Client: The target is a DUF4286 domain-containing protein from Pseudomonadota.

Target sequence: MAIIYEVNLKVVQTIAQEYLSWLHDHVNEMLKQTGFLQARVYQDISENEQDVQSACHYIVQYTVATRESLQQYFEHVAPLMRQQGIERFGDKFTATRRILQPI

Starting minibinder: MSEEERQVRNLKRLIRELRRFARKLNPGDARAMIRILRRIERGGLDSQRALIRGILEARKSLKDPEAKQMVMNMLVKALDYF

A model of the two together, with the target as the first chain:
């Protein structure tokens, strides 16, 4: 069954507009990968006590057809994609990731 | 333990690995990188951003493009797990 590959992003507020423009292009590239069916992009607007001064929180959820497709992405494509973000934005964003299955 | 705390631990481990990697580099690059890595370790940095910034500064100090790429590969691995 389809699974969700979820990316949680903390992005320094001063570069958020540039990051979102880049993210739009990045998501389009991700959707070209085998088995990546659609993506949804959110801003996490949950209030945390100290987040207002420094970071925007974004979430990207990719619907992926199979675990095999996601594994192929991790093995062959993900390192390059991750390097591209770090080379462009350095320490001004961080990411965490989860894999979710519908129940 | 939070995901951020785990990444900080991984980045601190990476700094030790980078010191070992530096011994394999040409002497100029090795000296430049080790100087920066020692400063990071002595600074007691506990934030993910500060550690990433320090590691990228260390990478920037290298002149050999293959060494720069290797540090990037190591950083990418330290920040992620599957």

All structures and effects on binding here are computed, and none has been measured.

The first design combines p.Val76Lys and p.Phe82Gln. What happens?

Consultant: Binder Val76, in helix 4, rests against target Pro79, Arg82 and Gln83, while the binder's terminal Phe82 meets target Phe74. Computed binding goes down sharply, and no reliable bound arrangement emerges. Losing nonpolar contact may be responsible, though the two mutations cannot be separated here.

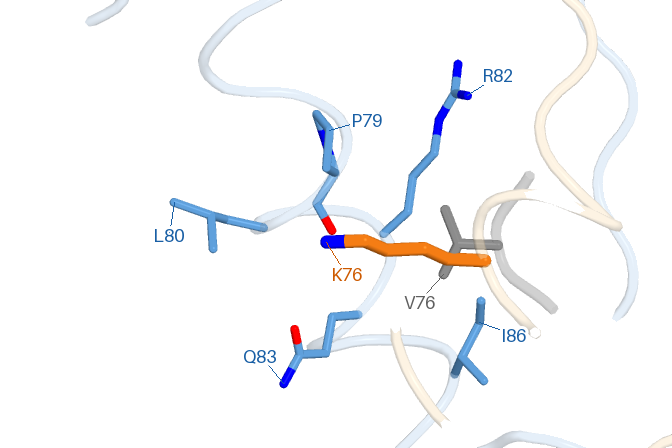
The p.Val76Lys site near target Pro79, Arg82 and Gln83, with the old side chain gray, the new one orange and target residues blue. Throughout, dashed lines are the polar contacts of just the one model drawn; only those that persist from model to model count as bonds in the text.

Client: What about p.Ile52Thr with p.Asp80Glu?

Consultant: Binder Ile52, in helix 3, touches target Asp91, and binder Asp80, in helix 4, forms salt bridges with target Arg82 and Arg97. The pair is predicted to be neutral. The binder shifts, its threonine meeting target Ile86, Gly90 and Asp91 and its glutamate keeping only target Arg82. Helix 3 gains contacts as helix 1 loses them, perhaps an even trade. The starting design stays.

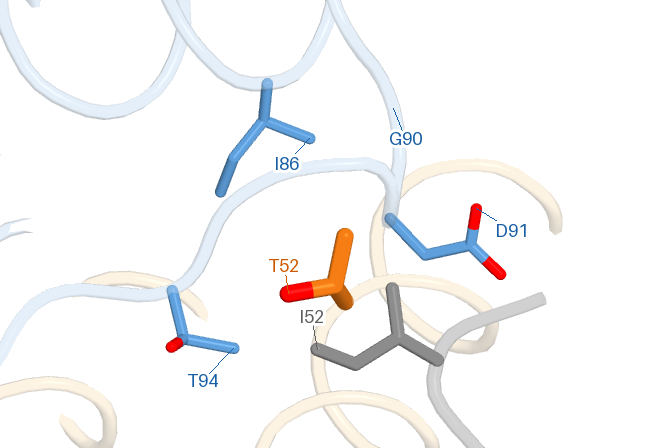
The p.Ile52Thr site with target Ile86, Gly90, Asp91 and Thr94.

Client: And p.Gln69Asn?

Consultant: Binder Gln69, in helix 4, hydrogen-bonds to target Gln83. The mutation is expected to hurt. Asparagine makes no stable contact, probably because its amide sits on a side chain one carbon shorter.

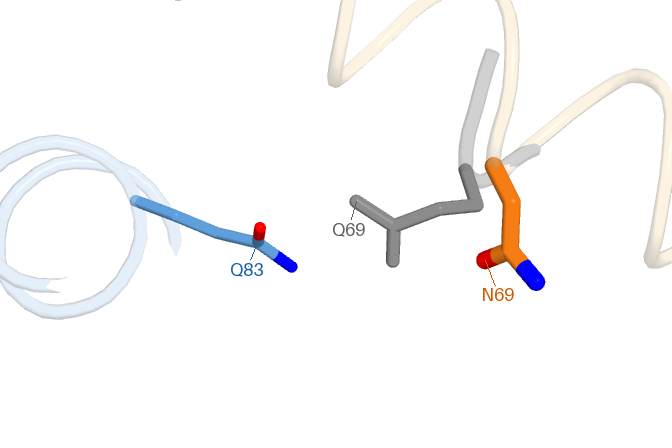
The p.Gln69Asn site with target Gln83.

Client: What does p.Val76Gln do alone?

Consultant: It replaces the valine lying against target Pro79, Arg82 and Gln83, and is predicted to be strongly deleterious. The binder cannot be placed with confidence. As with lysine earlier, a long polar side chain seems poorly suited to a patch offering a proline ring and the carbon stems of its neighbors.

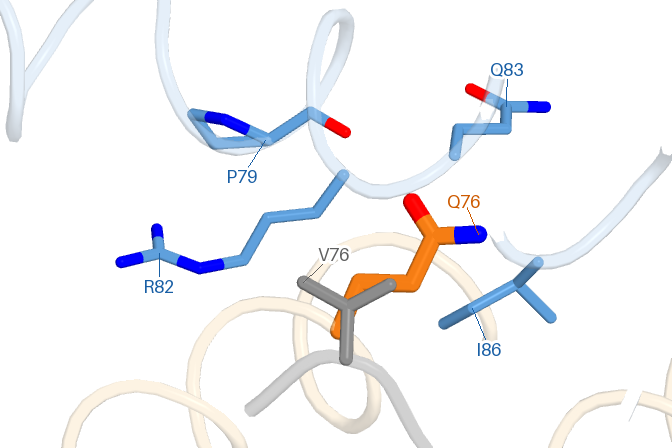
The p.Val76Gln site with target Pro79, Arg82, Gln83 and Ile86.

Client: How does p.Ile52Gln fare?

Consultant: The original isoleucine touches only target Asp91. This mutation is expected to enhance affinity, giving the best design so far. Binder Gln52 lies against target Ile86 and hydrogen-bonds to the backbone of target Gly90 and Phe93. The binder also shifts: helix 1 loses its contacts, while binder Gln48, Ile55 and Leu79 pick up target Ala95, Ile86 and Arg82, respectively. The threonine design shifts with similar changes but no gain, so the likely advantage is glutamine's ability to reach those backbone groups.

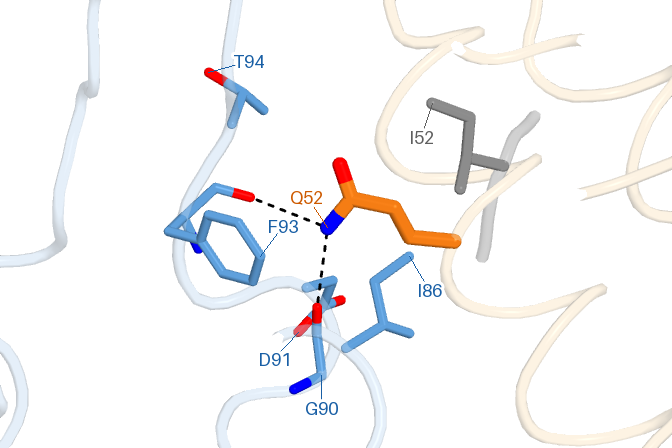
The p.Ile52Gln site with target Ile86, Gly90 and Phe93, the old binder overlaid on the new pose.

Client: On that background, what about p.Arg49Leu, p.Gln52Arg and p.Arg53Lys?

Consultant: All sit in helix 3. Binder Arg49 bonds to the backbone of target Asp91 and touches target Thr94, binder Gln52 makes the bonds just described, and binder Arg53 pairs with target Asp91. Computed binding falls steeply, with no dependable complex to inspect. Disrupting the polar network around this target loop is a plausible cause, but no single mutation can be blamed.

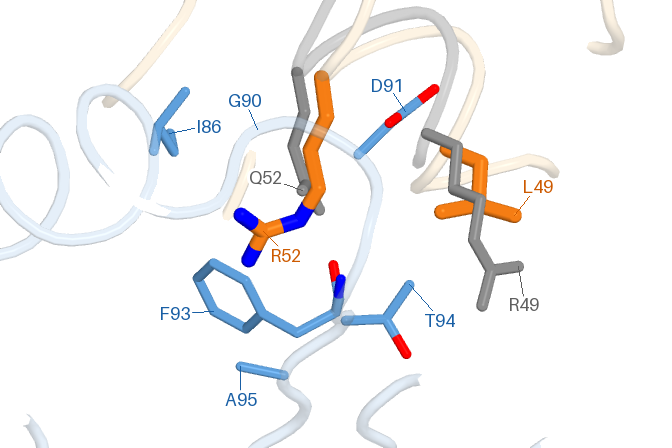
The p.Gln52Arg and p.Arg49Leu sites with target Gly90, Asp91, Phe93 and Thr94.

Client: And p.Arg49Ala, p.Leu56Phe and p.Asp80Glu together?

Consultant: Binder Arg49 contacts target Asp91 and Thr94, binder Leu56 in helix 3 leans on target Ile86 and Glu87, and binder Asp80 pairs with target Arg82. The combination is expected to hurt greatly. No convincing binding position appears. Alanine may give up useful contacts and phenylalanine may fit badly, but their shares are unresolved.

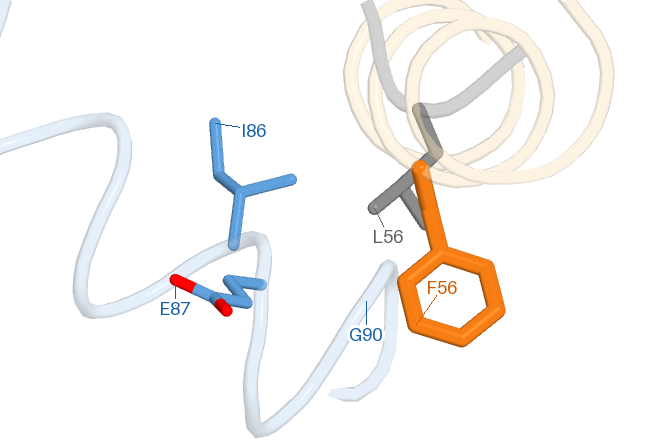
The p.Leu56Phe site with target Ile86, Glu87 and Gly90.

Client: What comes of p.Arg59Lys with p.Lys77Arg?

Consultant: Binder Arg59, in helix 3, forms a salt bridge with target Glu87, while binder Lys77, in helix 4, has no consistent partner. The pair is predicted to be beneficial, and both join Gln52 in the best design so far. Binder Lys59 keeps the bridge. Binder Arg77 bonds to the backbone of target Glu75 and touches target Pro79, although binder Val76 loses target Arg82. The new arginine's reach may explain the gain, but this design does not isolate it.

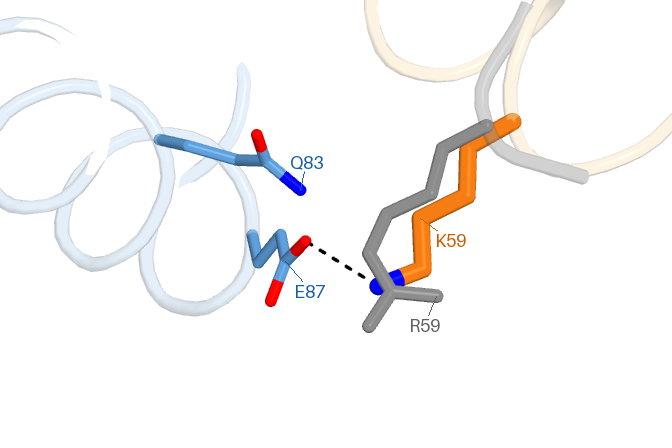
The p.Arg59Lys site with target Gln83 and Glu87.

Client: How about p.Ile55Val, p.Glu66Lys and p.Phe82Tyr?

Consultant: Binder Ile55, in helix 3, touches target Ile86, and binder Glu66, in helix 4, has no stable contact. Binder Phe82 now only grazes target Ala95, Thr96 and Arg97. Computed binding goes up, so all three are carried forward. Each new residue behaves much like its predecessor, and binder Val76 regains target Arg82. These contacts do not clearly explain the improvement.

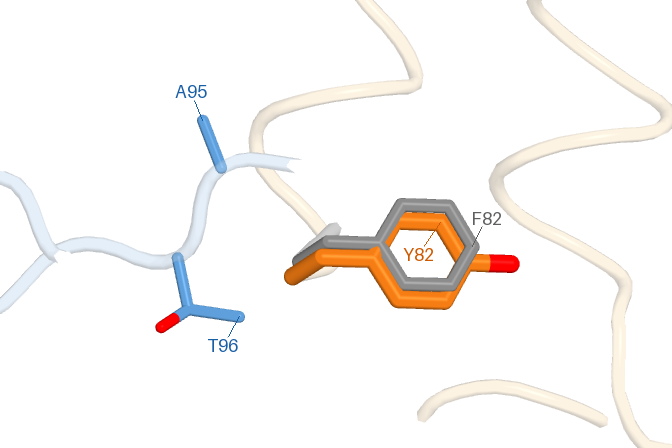
The p.Phe82Tyr site with target Ala95 and Thr96.

Client: What about p.Gly43Ala with p.Glu57Ala?

Consultant: Neither binder Gly43, in helix 2, nor binder Glu57, in helix 3, steadily engages the target. The pair is predicted to be neutral and is not kept. The alanines find no partners either, and their general preference for helices brings no evident benefit.

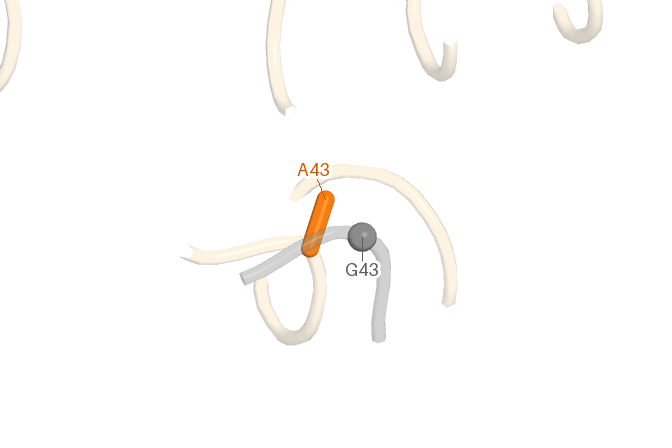
The p.Gly43Ala site, with no target residue near enough to draw.

Client: And p.Leu56Thr with p.Val76Ile?

Consultant: Binder Leu56 sits against target Ile86, and binder Val76 against target Pro79, Arg82 and Gln83. This design is expected to reduce affinity. Isoleucine retains valine's partners, whereas threonine only brushes target Ile86. Poorer nonpolar packing at binder position 56 seems likely, though isoleucine's extra bulk could contribute.

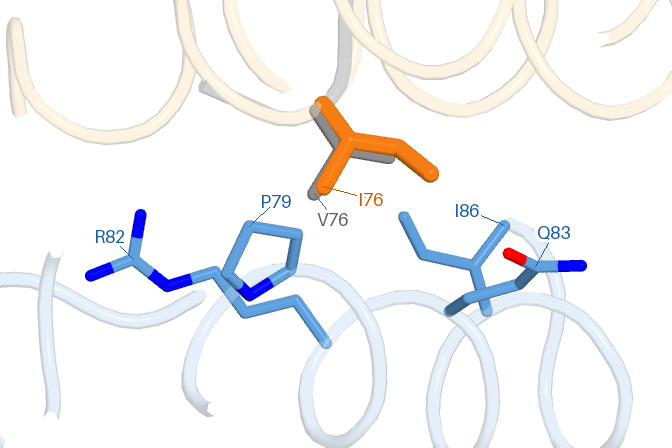
The p.Val76Ile site with target Pro79, Arg82, Gln83 and Ile86.

Client: What does p.Arg16Asp do?

Consultant: Binder Arg16, in helix 1, has no lasting target contact. Computed binding is essentially unchanged, and arginine stays. Aspartate also lacks a partner, so the charge reversal is probably too far from the interface to matter.

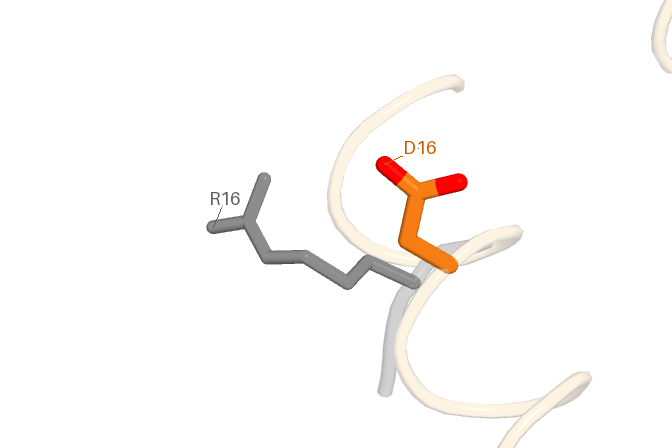
The p.Arg16Asp site, with no target residue within drawing range.

Client: How does p.Tyr82Leu fare?

Consultant: Binder Tyr82 lightly touches target Ala95, Thr96 and Arg97. The mutation is predicted to be deleterious. Leucine holds no steady contact, and binder Leu79 loses a backbone hydrogen bond to target Arg97, although binder Leu56 gains target Glu87. Tyrosine may help position the binder's tail beside the target strand.

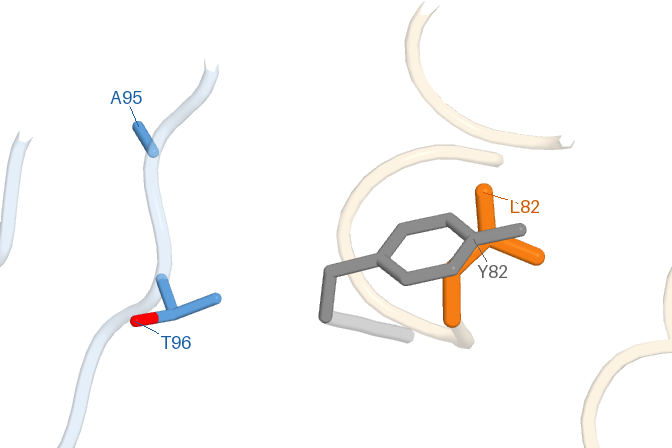
The p.Tyr82Leu site with target Ala95 and Thr96.

Client: And p.Gln7Ile with p.Tyr82Phe?

Consultant: Binder Gln7, in helix 1, no longer has its original bond to target Ala95, and the tyrosine skims that same strand. The pair is expected to reduce affinity greatly. Neither replacement makes stable contact. Binder Leu79 again loses its bond to target Arg97, while binder Asn73 gains one to target Gln83. The repeated loss suggests a role for tyrosine's hydroxyl, but the helix 1 mutation may also cost something.

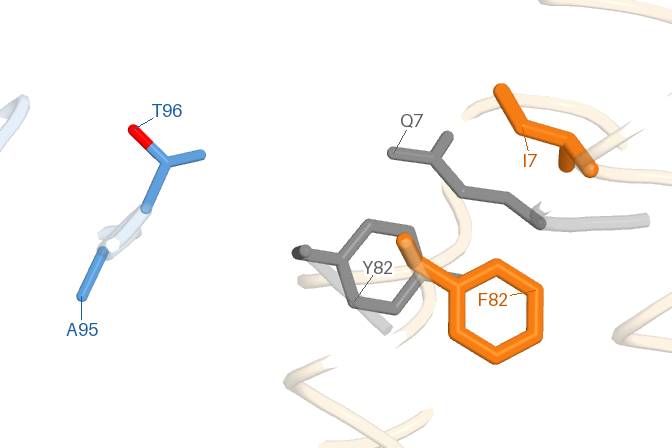
The p.Tyr82Phe and p.Gln7Ile sites with target Ala95 and Thr96.

Client: What happens with p.Lys59Arg?

Consultant: Binder Lys59 forms the salt bridge with target Glu87. Reverting it is predicted to be neutral, so lysine remains. Arginine makes the same bridge, and binder Asn73 gains a bond to target Gln83. Either positive residue appears adequate, which points to p.Lys77Arg as the source of the earlier paired gain.

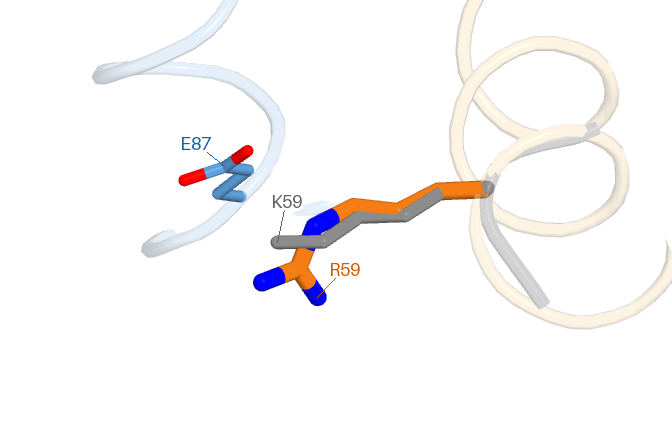
The p.Lys59Arg site with target Glu87.

Client: What about p.Leu56Phe by itself?

Consultant: The leucine rests on target Ile86. Computed binding goes down sharply. Phenylalanine makes only glancing contact with target Ile86 and Glu87, and the bond from binder Leu79 to target Arg97 disappears. The rigid ring probably cannot settle where leucine does, suggesting that shape matters as well as hydrophobicity.

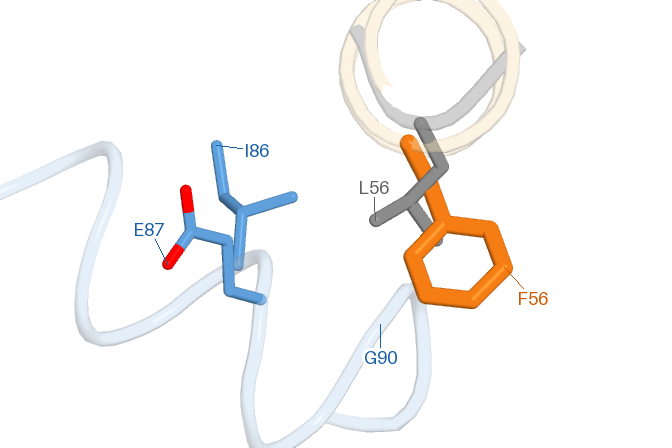
The p.Leu56Phe site with target Ile86, Glu87 and Gly90.

Client: And p.Arg53Trp?

Consultant: Binder Arg53 lies against target Asp91 and forms a salt bridge with it. The mutation is expected to hurt. Tryptophan finds no stable partner, and binder Val76 loses target Gln83, while binder Leu56 gains target Glu87. Losing the charge pair is the simplest interpretation.

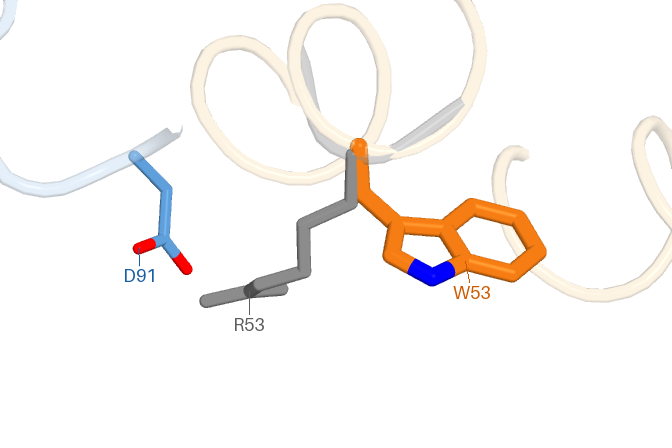
The p.Arg53Trp site with target Asp91.

Client: Which design is best overall?

Consultant: The one carrying p.Ile52Gln, p.Ile55Val, p.Arg59Lys, p.Glu66Lys, p.Lys77Arg and p.Phe82Tyr. Its predicted binding is far better than the starting design's, and its interface is modeled with confidence.

Its sequence: MSEEERQVRNLKRLIRELRRFARKLNPGDARAMIRILRRIERGGLDSQRALQRGVLEAKKSLKDPKAKQMVMNMLVRALDYY

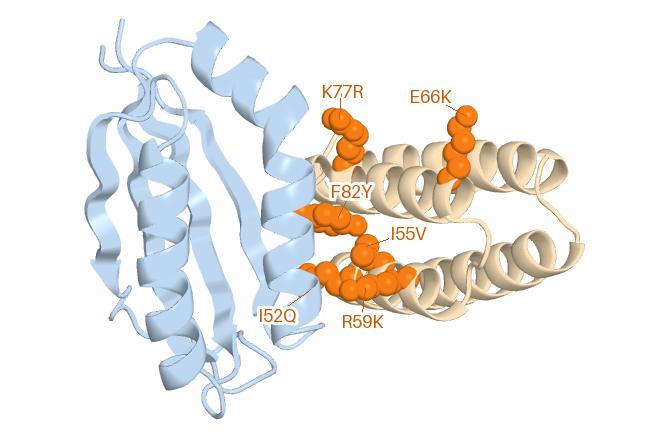
The whole final complex, with the target pale blue, the binder pale orange and side chains that differ from the start as orange spheres.

Client: So what does this target want from a binder?

Consultant: The predictions favor an interface built on binder helices 3 and 4. In helix 3, they favor glutamine at 52 to reach the backbone of target Gly90 and Phe93, with binder Gln48 and Arg49 bonding to the backbone of target Ala95 and Asp91. Aliphatic side chains at binder 55 and 56, especially leucine at 56, cover target Ile86. Positive charges flank them: arginine at binder 53 for target Asp91, and lysine or arginine at binder 59 for target Glu87.

In helix 4, they favor a compact valine at 76 against target Pro79, Arg82 and Gln83, and arginine at binder 77 for the backbone of target Glu75. An acidic residue at binder 80 pairs with target Arg82. Tyrosine at the binder's end appears to support the bond between binder Leu79 and target Arg97.

The predictions argue against long polar side chains at binder 76, phenylalanine at 56, tryptophan at 53 and leucine at 82. Threonine at 56 and replacements of binder Arg49 also merit caution, although that evidence comes only from combined mutations.